Variants of a helical minibinder against CheW

The starting design is a 73-residue minibinder that lays its third helix across the purine-binding chemotaxis protein CheW from Oceanospirillales. All structures and binding outcomes described here are computed, not measured.

Target sequence: MTTEFSSPYQALTVLAELSRQRAVGLPQQETFEETWTGVGFRLAGQALVSPMHQVTEILTPPHYTRLPGVKSWVLGVANVRGRLVPLVDLGAFLGLPTRGAGRSQRVLIVEQGDLLVGLLVDQVLGMQHYRTQAHQESSDTLPKALRPLVDGGYQNNNELWHLFSMERLISQEQFMQVAA

Starting design: SSQGIRELNEVYAKFEKAAAAGDAKGIERIKKELFRIREKHPDAGEEFEELFLRYIVQITFSLAWVHQKLLNQ

In silico complex, binder last:
């Protein structure tokens, strides 16, 4: 299985190109401005955004059963509408300081292939919309643990929101080694 | 308690062999077998339930990893 996006994104690109060609003789943008939608969230003070399609659901933290014999960053297992969902303290996995977010905490449900996992984060700020061309480089202040998981970012309200990849996260061998 | 726990441990040993061999379909069958064992022992107690959940989490992540390695080849 490839990791490329589905044909709807490719179709939008083709439609944009055709529209530009048919507008011969009129002042027009040379290309369709591609946009995307992401889910904004905070982790240890960092502003992060992930593509919306990488997040299946956002929940208030459910009750969970603690587990012996797993890494400390595995909080336990929750029953979410009949499915057993492991919960991961994402900040702890990354070795980031605890922020004590309390009632602001949310769980991002990520489902990819056979993996269904909940990621505890400090806060979810909702949907954010960005122009692909507005992409810029990561901040020099980004914690090292986040750097392999981030691909630059986008400005929003005078703050740089780093593009966080759930795909890169679940591709980390360390994330999949849950046995202690 | 003791019979259910023995069944879980036997199935987990099969999992370890299947995981070492990269046998994704074997791991899938083992995951289903664990659920069947749980169904057979509905009142096996807290120790059984904790062990079942531990094994199912470990197996689920291992299966995802094996599938991911196959996709990257």
């Amino acid at each position: 299985m490839t990791t490329e996006f589905s044909s709807p994104y490719q179709a939008l690109t083709v439609l944009a190109e055709l529209s530009r060609q048919r507008a011969v003789g009129l002042p027009q943008q040379e290309t369709f401005e591609e946009t995307w939608t992401g889910v904004g969230f905070r982790l240890a003070g960092q502003a992060l955004v992930s593509p919306m399609h990488q997040v299946t659901e956002i929940l208030t933290p459910p009750h969970y059963t603690r587990l012996p014999g797993v890494k400390s960053w595995v909080l336990g297992v929750a029953n979410v509408r009949g499915r057993l969902v492991p919960l991961v303290d994402l900040g702890a996995f990354l070795g980031l300081p605890t922020r004590g977010a309390g009632r602001s905490q949310r769980v991002l449900i990520v489902e990819q292939g056979d993996l269904l996992v909940g990621l505890l984060v400090d806060q979810v700020l909702g949907m954010q919309h960005y122009r692909t061309q507005a992409h810029q480089e990561s901040s020099d202040t980004l914690p090292k643990a986040l750097r392999p998981l981030v691909d630059g970012g986008y400005q929003n309200n005078n703050e740089l929101w780093h593009l966080f990849s759930m795909e890169r996260l679940i591709s980390q061998e360390q994330f999949m080694q849950v046995a202690a | 308690s003791s019979q259910g726990i023995r069944e879980l441990n036997e199935v987990y040993a099969k999992f370890e062999k299947a995981a070492a061999a990269g046998d994704a379909k074997g791991i899938e069958r083992i995951k289903k077998e664990l659920f069947r064992i749980r169904e057979k022992h509905p009142d096996a107690g807290e120790e059984f339930e904790e062990l079942f959940l531990r094994y199912i989490v470990q197996i689920t992540f291992s299966l995802a990893w094996v599938h991911q390695k196959l996709l990257n080849q």

Binder Leu53, Val57 and Phe61 line a largely nonpolar target surface that includes Leu67, Leu84, Pro86 and Phe175. Binder Gln58 hydrogen-bonds to the backbone of target Gly69, and farther along, binder His67 and Gln68 meet target Asp114 and Ser171. From helix 2, binder Phe35 rests against target Leu84, while binder Glu28 lies near the similarly charged target Asp114.

Each candidate is made from the best design so far, the incumbent. Changes are always to the binder, and lie in helix 3 unless stated otherwise.

(1) The first candidate changes glutamate 50, which grazes target Leu67 and Pro68, to phenylalanine. In summary, the change is a predicted setback. The ring settles against target Thr65, but this added contact does not explain the decline.

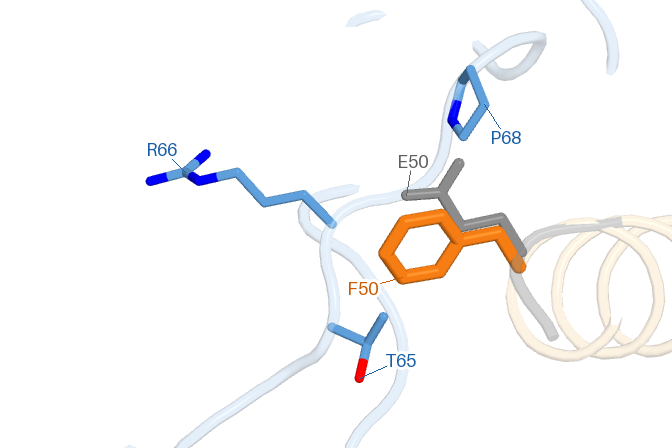
Glutamate 50 to phenylalanine near target Thr65, Arg66 and Pro68, with the old side chain gray, the new one orange and target residues blue. Here and below, any dashes link polar atoms that lie close in one sampled model; the discussion ignores those that don't recur across predictions.

(2) Leucine 53 changes to serine and arginine 54 to leucine. The original leucine lies against target Thr65, Leu67 and Leu84, and the arginine against Gly69. Judged against the incumbent, the candidate's predicted hold is far looser. No reliable pose emerges. A small polar serine probably leaves the target's leucines poorly covered, although the two changes are not separated here.

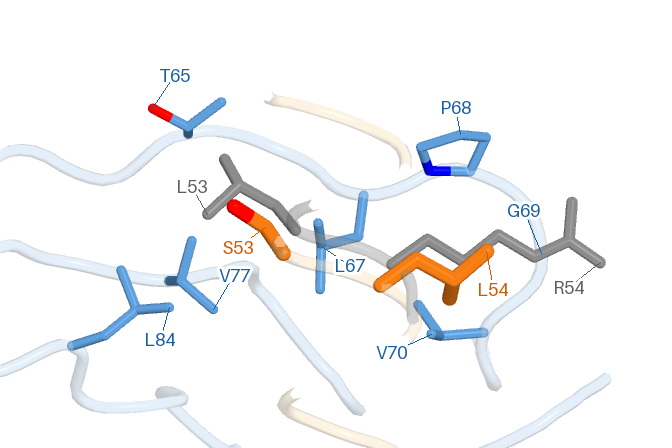
Leucine 53 to serine and arginine 54 to leucine, with target Thr65, Leu67, Gly69 and Leu84.

(3) Arginine 54, resting on target Gly69, changes to lysine. Next to the incumbent, this candidate is predicted to bind worse. Its placement is uncertain, so contacts offer no explanation. Both residues are positive, which suggests that charge alone does not decide the result.

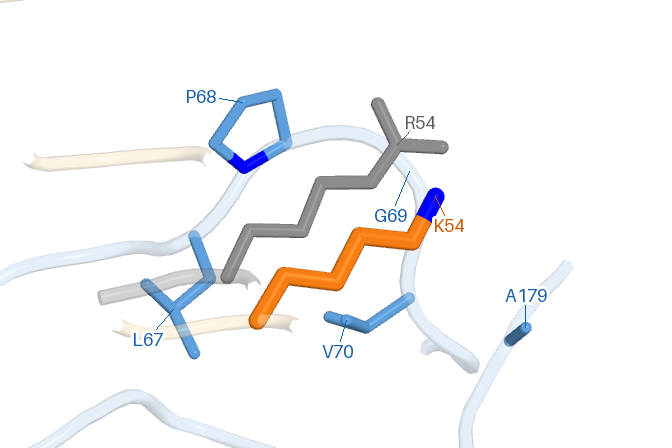
Arginine 54 to lysine, beside target Leu67, Pro68, Gly69 and Val70.

(4) Leucine 53 changes to arginine and leucine 63 to proline. The former touches target Thr65, Leu67 and Leu84, the latter target Asp114. The pair amounts to a large predicted setback, and the binder cannot be placed with confidence. Either change could be responsible: arginine brings charge to a nonpolar patch, and proline removes a backbone hydrogen bond within the helix.

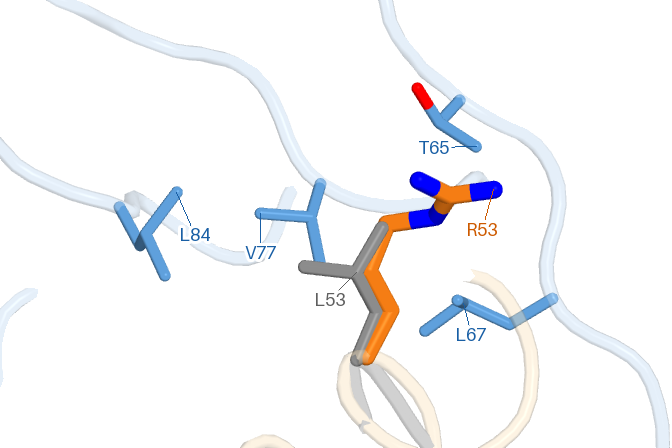
Leucine 53 to arginine, laid onto the earlier design's pose, with target Thr65, Leu67, Val77 and Leu84.

(5) Phenylalanine 61 changes to tryptophan and leucine 63 to asparagine. The phenyl ring sits among target Pro86, Leu115, Phe175, Met176 and Val178, while the leucine meets Asp114. The modelled hold is far looser than the incumbent's, with no dependable pose. Tryptophan may crowd the pocket, and asparagine may weaken the helix.

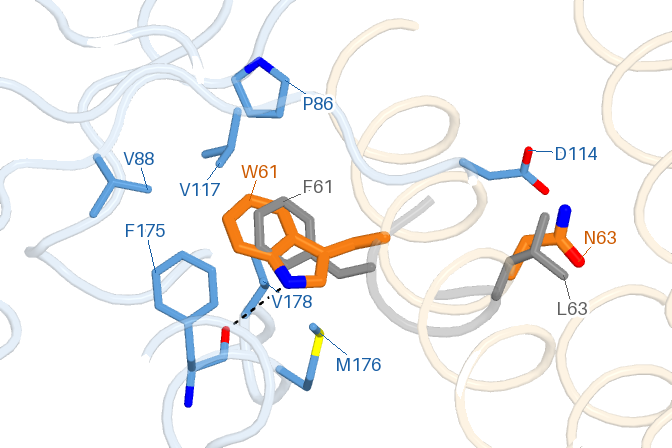
Phenylalanine 61 to tryptophan and leucine 63 to asparagine, with target Pro86, Asp114, Phe175 and Met176.

(6) Threonine 60 changes to lysine and glutamine 68 to histidine. The threonine brushes target Asp114 and Leu115; the glutamine hydrogen-bonds to target Ser171 and the backbone of Ile170. Compared with the incumbent, the candidate is expected to bind far worse. Its contacts are unresolved. Lysine may be too long for its site, or histidine unable to reproduce the glutamine's bonds.

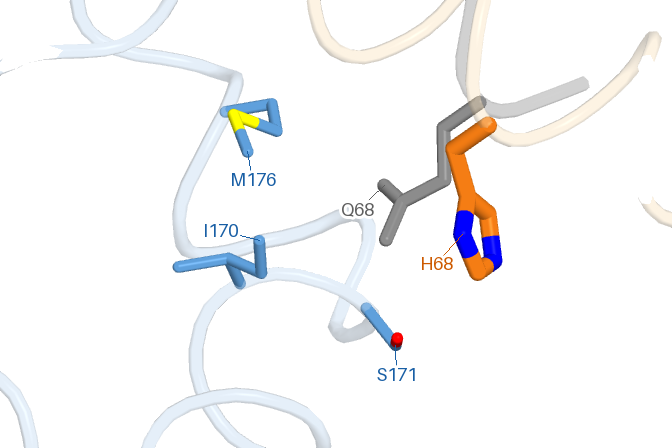
Glutamine 68 to histidine, near target Ile170, Ser171 and Met176.

(7) Phenylalanine 61 changes to tryptophan and histidine 67 to glutamate. The former fills the pocket beside target Phe175, and the latter hydrogen-bonds to target Asp114. The computed result is a large setback, without a trustworthy pose. Glutamate would plausibly repel the aspartate, and tryptophan may again be too bulky, but neither effect is isolated.

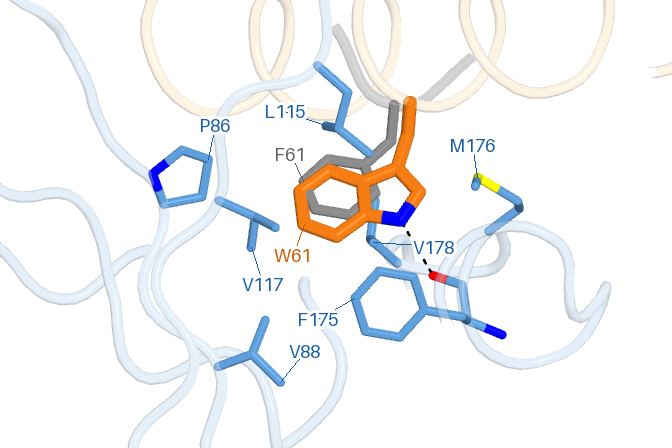
Phenylalanine 61 to tryptophan, among target Pro86, Leu115, Phe175, Met176 and Val178.

(8) Histidine 67 and glutamine 68 both change to lysine. The histidine hydrogen-bonds to target Asp114, the glutamine to target Ile170 and Ser171. Judged against the incumbent, the predicted hold is far firmer. Binder Lys67 forms a salt bridge with target Asp114, and binder Lys68 forms one with target Glu167 while keeping the bond to Ser171. Pairing with these acidic residues probably outweighs the lost contact between binder Ala64 and target Met176. Both changes are carried forward.

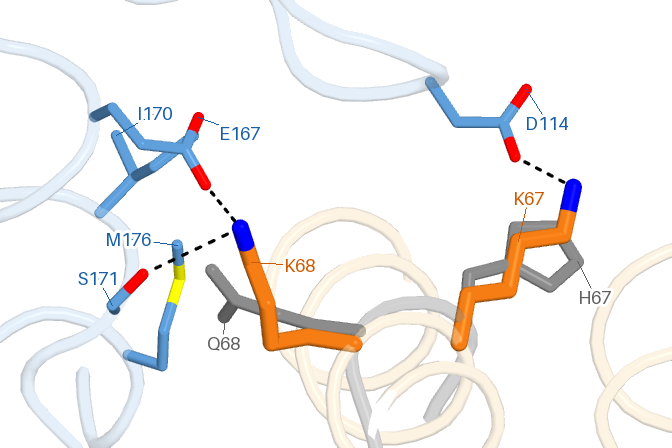
Histidine 67 and glutamine 68 to lysine, with target Asp114, Glu167, Ile170 and Ser171.

(9) Lysine 31, in helix 2, changes to isoleucine and tryptophan 65 to asparagine. The lysine only skims target Asp114, whereas the tryptophan covers target Glu173 and Met176. Next to the incumbent, predicted binding is far worse. Binder Ile31 makes no lasting contact. Binder Asn65 still touches target Met176 and hydrogen-bonds to Glu173, which also gains a salt bridge from binder Lys69. These polar contacts may not make up for the broad ring, though losing the lysine could also matter.

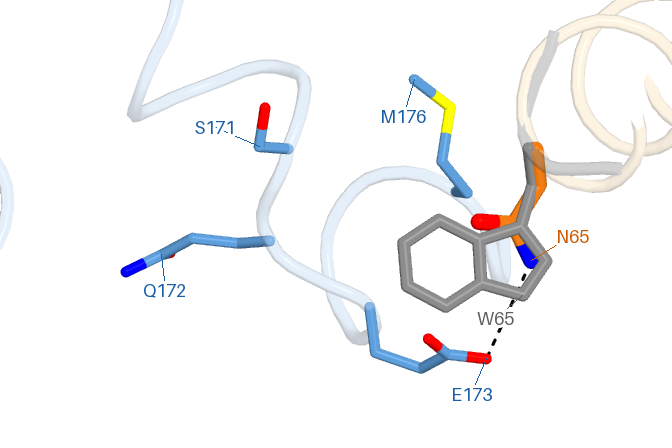
Tryptophan 65 to asparagine, beside target Ser171, Gln172, Glu173 and Met176.

(10) Valine 57, seated against target Leu67 and Pro86, changes to methionine. In summary, this is a large predicted setback. No convincing pose is found, but a likely inference is that the site has too little room for the longer side chain.

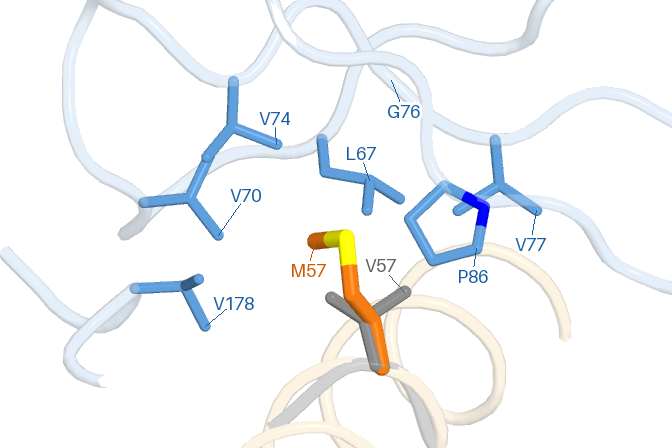
Valine 57 to methionine, among target Leu67, Val74, Val77 and Pro86.

(11) Isoleucine 56, which just reaches target Leu84, changes to phenylalanine. Set against the incumbent, the modelled hold is far firmer. The ring spreads over target Val77, Leu84 and Pro86; binder Leu53 also gains target Val77, and binder Val57 gains target Val178. The larger side chain appears to cover nonpolar strand surface that isoleucine leaves open. The change is kept.

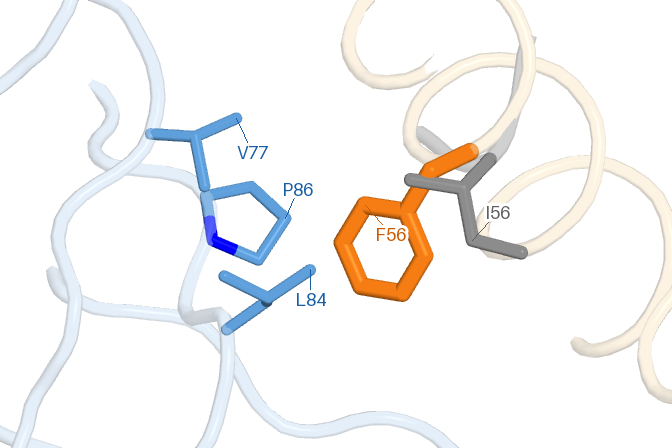
Isoleucine 56 to phenylalanine, with target Val77, Leu84 and Pro86.

(12) Lysine 68, which in the incumbent's model simply leans on target Ile170, changes back to glutamine. The two designs are predicted to bind about equally well. Glutamine hydrogen-bonds to the backbone of target Ile170, so a positive charge seems dispensable here. The incumbent keeps its lysine.

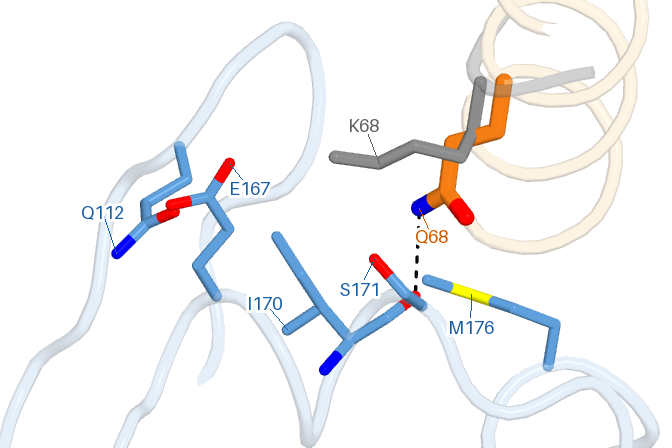
Lysine 68 to glutamine, near target Glu167, Ile170 and Ser171.

(13) Phenylalanine 52 changes to serine and leucine 53 to phenylalanine. Both original residues touch target Leu84, and the leucine also meets Thr65, Leu67 and Val77. Together the changes are a predicted setback. Binder Phe53 retains the leucine's partners, but Ser52 has no stable contact. Reduced cover of target Leu84 is a plausible cause, although a poorer fit at position 53 is not excluded.

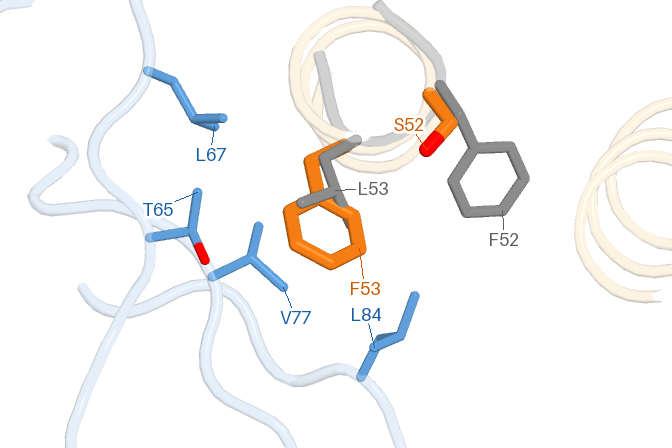
Phenylalanine 52 to serine and leucine 53 to phenylalanine, with target Thr65, Leu67, Val77 and Leu84.

(14) Arginine 54, next to target Gly69, changes to glutamate, and phenylalanine 61, in the pocket by target Phe175, to isoleucine. Judged against the incumbent, the computed hold is far looser, and the pose is uncertain. A shorter, branched side chain may underfill the pocket, but the charge reversal could contribute.

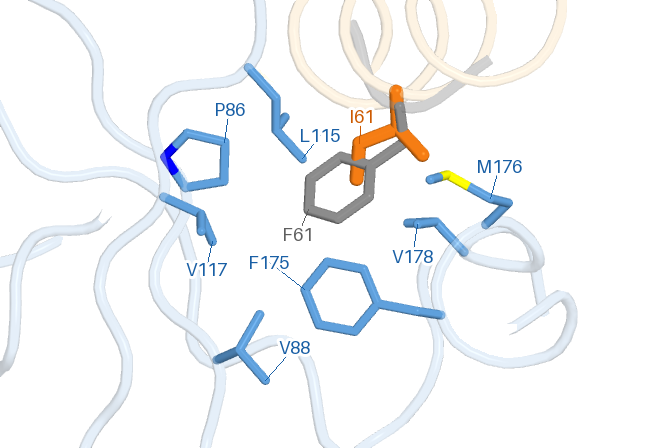
Phenylalanine 61 to isoleucine, among target Pro86, Leu115, Phe175, Met176 and Val178.

(15) Glutamate 50 changes to leucine and arginine 54 to proline. In the incumbent they contact target Pro68 and Gly69, respectively. The candidate is expected to bind about as well as the incumbent, and is not adopted. The leucine grazes target Arg66 and Pro68, while the proline rests on target Leu67 and Pro68, perhaps offsetting its usual cost to a helix.

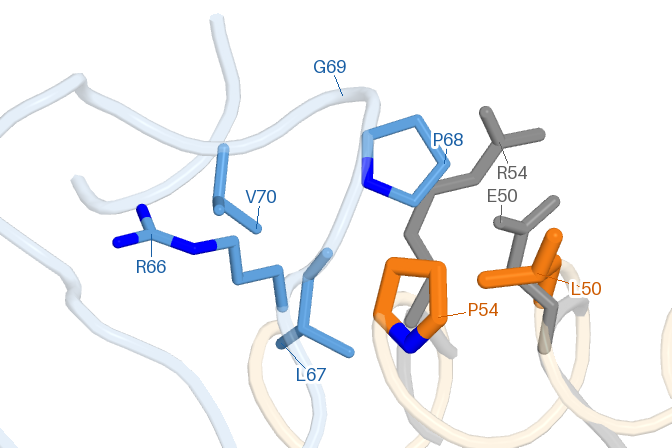
Glutamate 50 to leucine and arginine 54 to proline, with target Arg66, Leu67, Pro68 and Gly69.

(16) Arginine 54, still against target Gly69, changes to leucine alone. The prediction is a neutral change, and the arginine stays. Leucine only brushes the target loop from Leu67 to Val70. This tolerance points to the serine as the main liability in candidate 2, although the backgrounds differ.

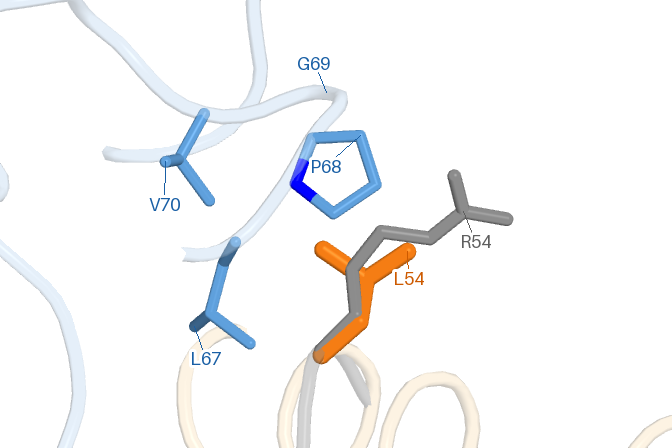
Arginine 54 to leucine, beside target Leu67, Pro68, Gly69 and Val70.

(17) Glutamate 50, on target Pro68, changes to leucine, and leucine 71, which has no consistent target contact, to arginine. Against the incumbent, the predicted hold is firmer. Binder Leu50 lightly touches target Thr65, Arg66 and Leu67, and binder Arg71 forms a salt bridge with target Asp114. That aspartate gains contact with binder Ala64 and is no longer near binder Glu28, while binder Trp65 reaches target Ser171. Better charge pairing is a likely reason, though neither change is tested alone. Both are carried forward.

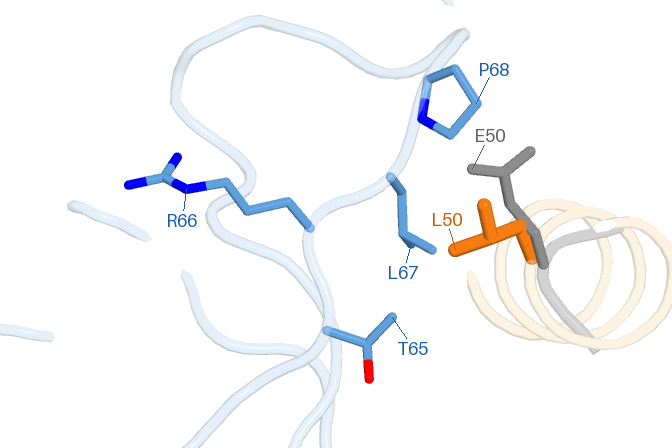
Glutamate 50 to leucine, near target Thr65, Arg66, Leu67 and Pro68.

(18) Phenylalanine 56 changes to tyrosine and phenylalanine 61 to leucine. The first covers target Val77, Leu84 and Pro86; the second sits among target Pro86, Leu115, Phe175, Met176 and Val178. Next to the incumbent, the candidate is predicted to bind worse. The tyrosine hydrogen-bonds to the backbone of target Leu84 but loses Val77, and the leucine contacts target Trp73, Val117 and Phe175. Binder Gln58 switches its backbone partner from target Gly69 to Met176. The helix seems to settle less favorably, through either change or both.

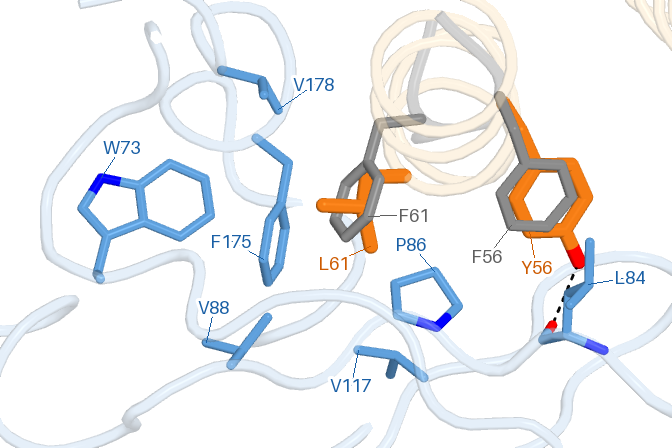
Phenylalanine 56 to tyrosine and phenylalanine 61 to leucine, with target Trp73, Leu84, Pro86, Val117 and Phe175.

Candidate 17 ranks best overall, with a confidently modelled interface and far better predicted binding than the start. It differs from the start by binder Leu50, Phe56, Lys67, Lys68 and Arg71.

Final design: SSQGIRELNEVYAKFEKAAAAGDAKGIERIKKELFRIREKHPDAGEEFELLFLRYFVQITFSLAWVKKKLRNQ

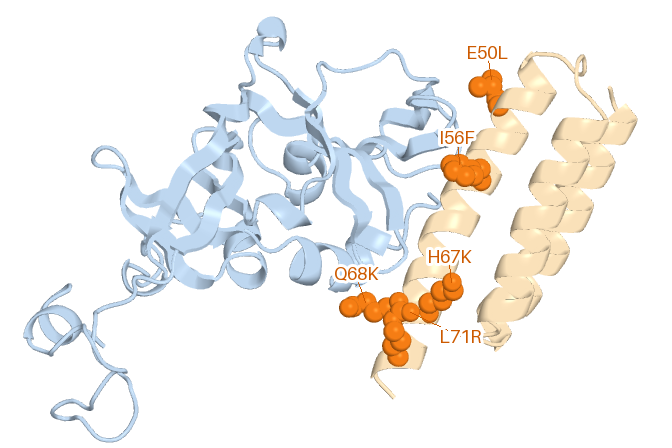
The whole final complex, with the target pale blue, the binder pale orange and side chains that differ from the start as orange spheres.

The predictions favor a helix with a closely fitted nonpolar face. On the binder, this means leucine at 53 and phenylalanine at 56 over target Val77 and Leu84, a compact valine at 57 against target Leu67 and Pro86, and phenylalanine at 61 in the pocket by target Phe175. Binder Phe35, Phe52 and Trp65 flank this core, and Gln58 ties it to the target backbone. Toward the helix end, positive side chains at 67 and 71 are favored opposite target Asp114, although each is tested only alongside another change. Position 68 accepts lysine or glutamine, and 54 accepts arginine or leucine.

The predictions disfavor methionine at binder position 57 strongly, and also phenylalanine at 50 and lysine at 54. Less directly, paired changes argue against resizing the residue at 61, placing polar side chains at 52, 53 or 65, and setting a negative charge opposite target Asp114.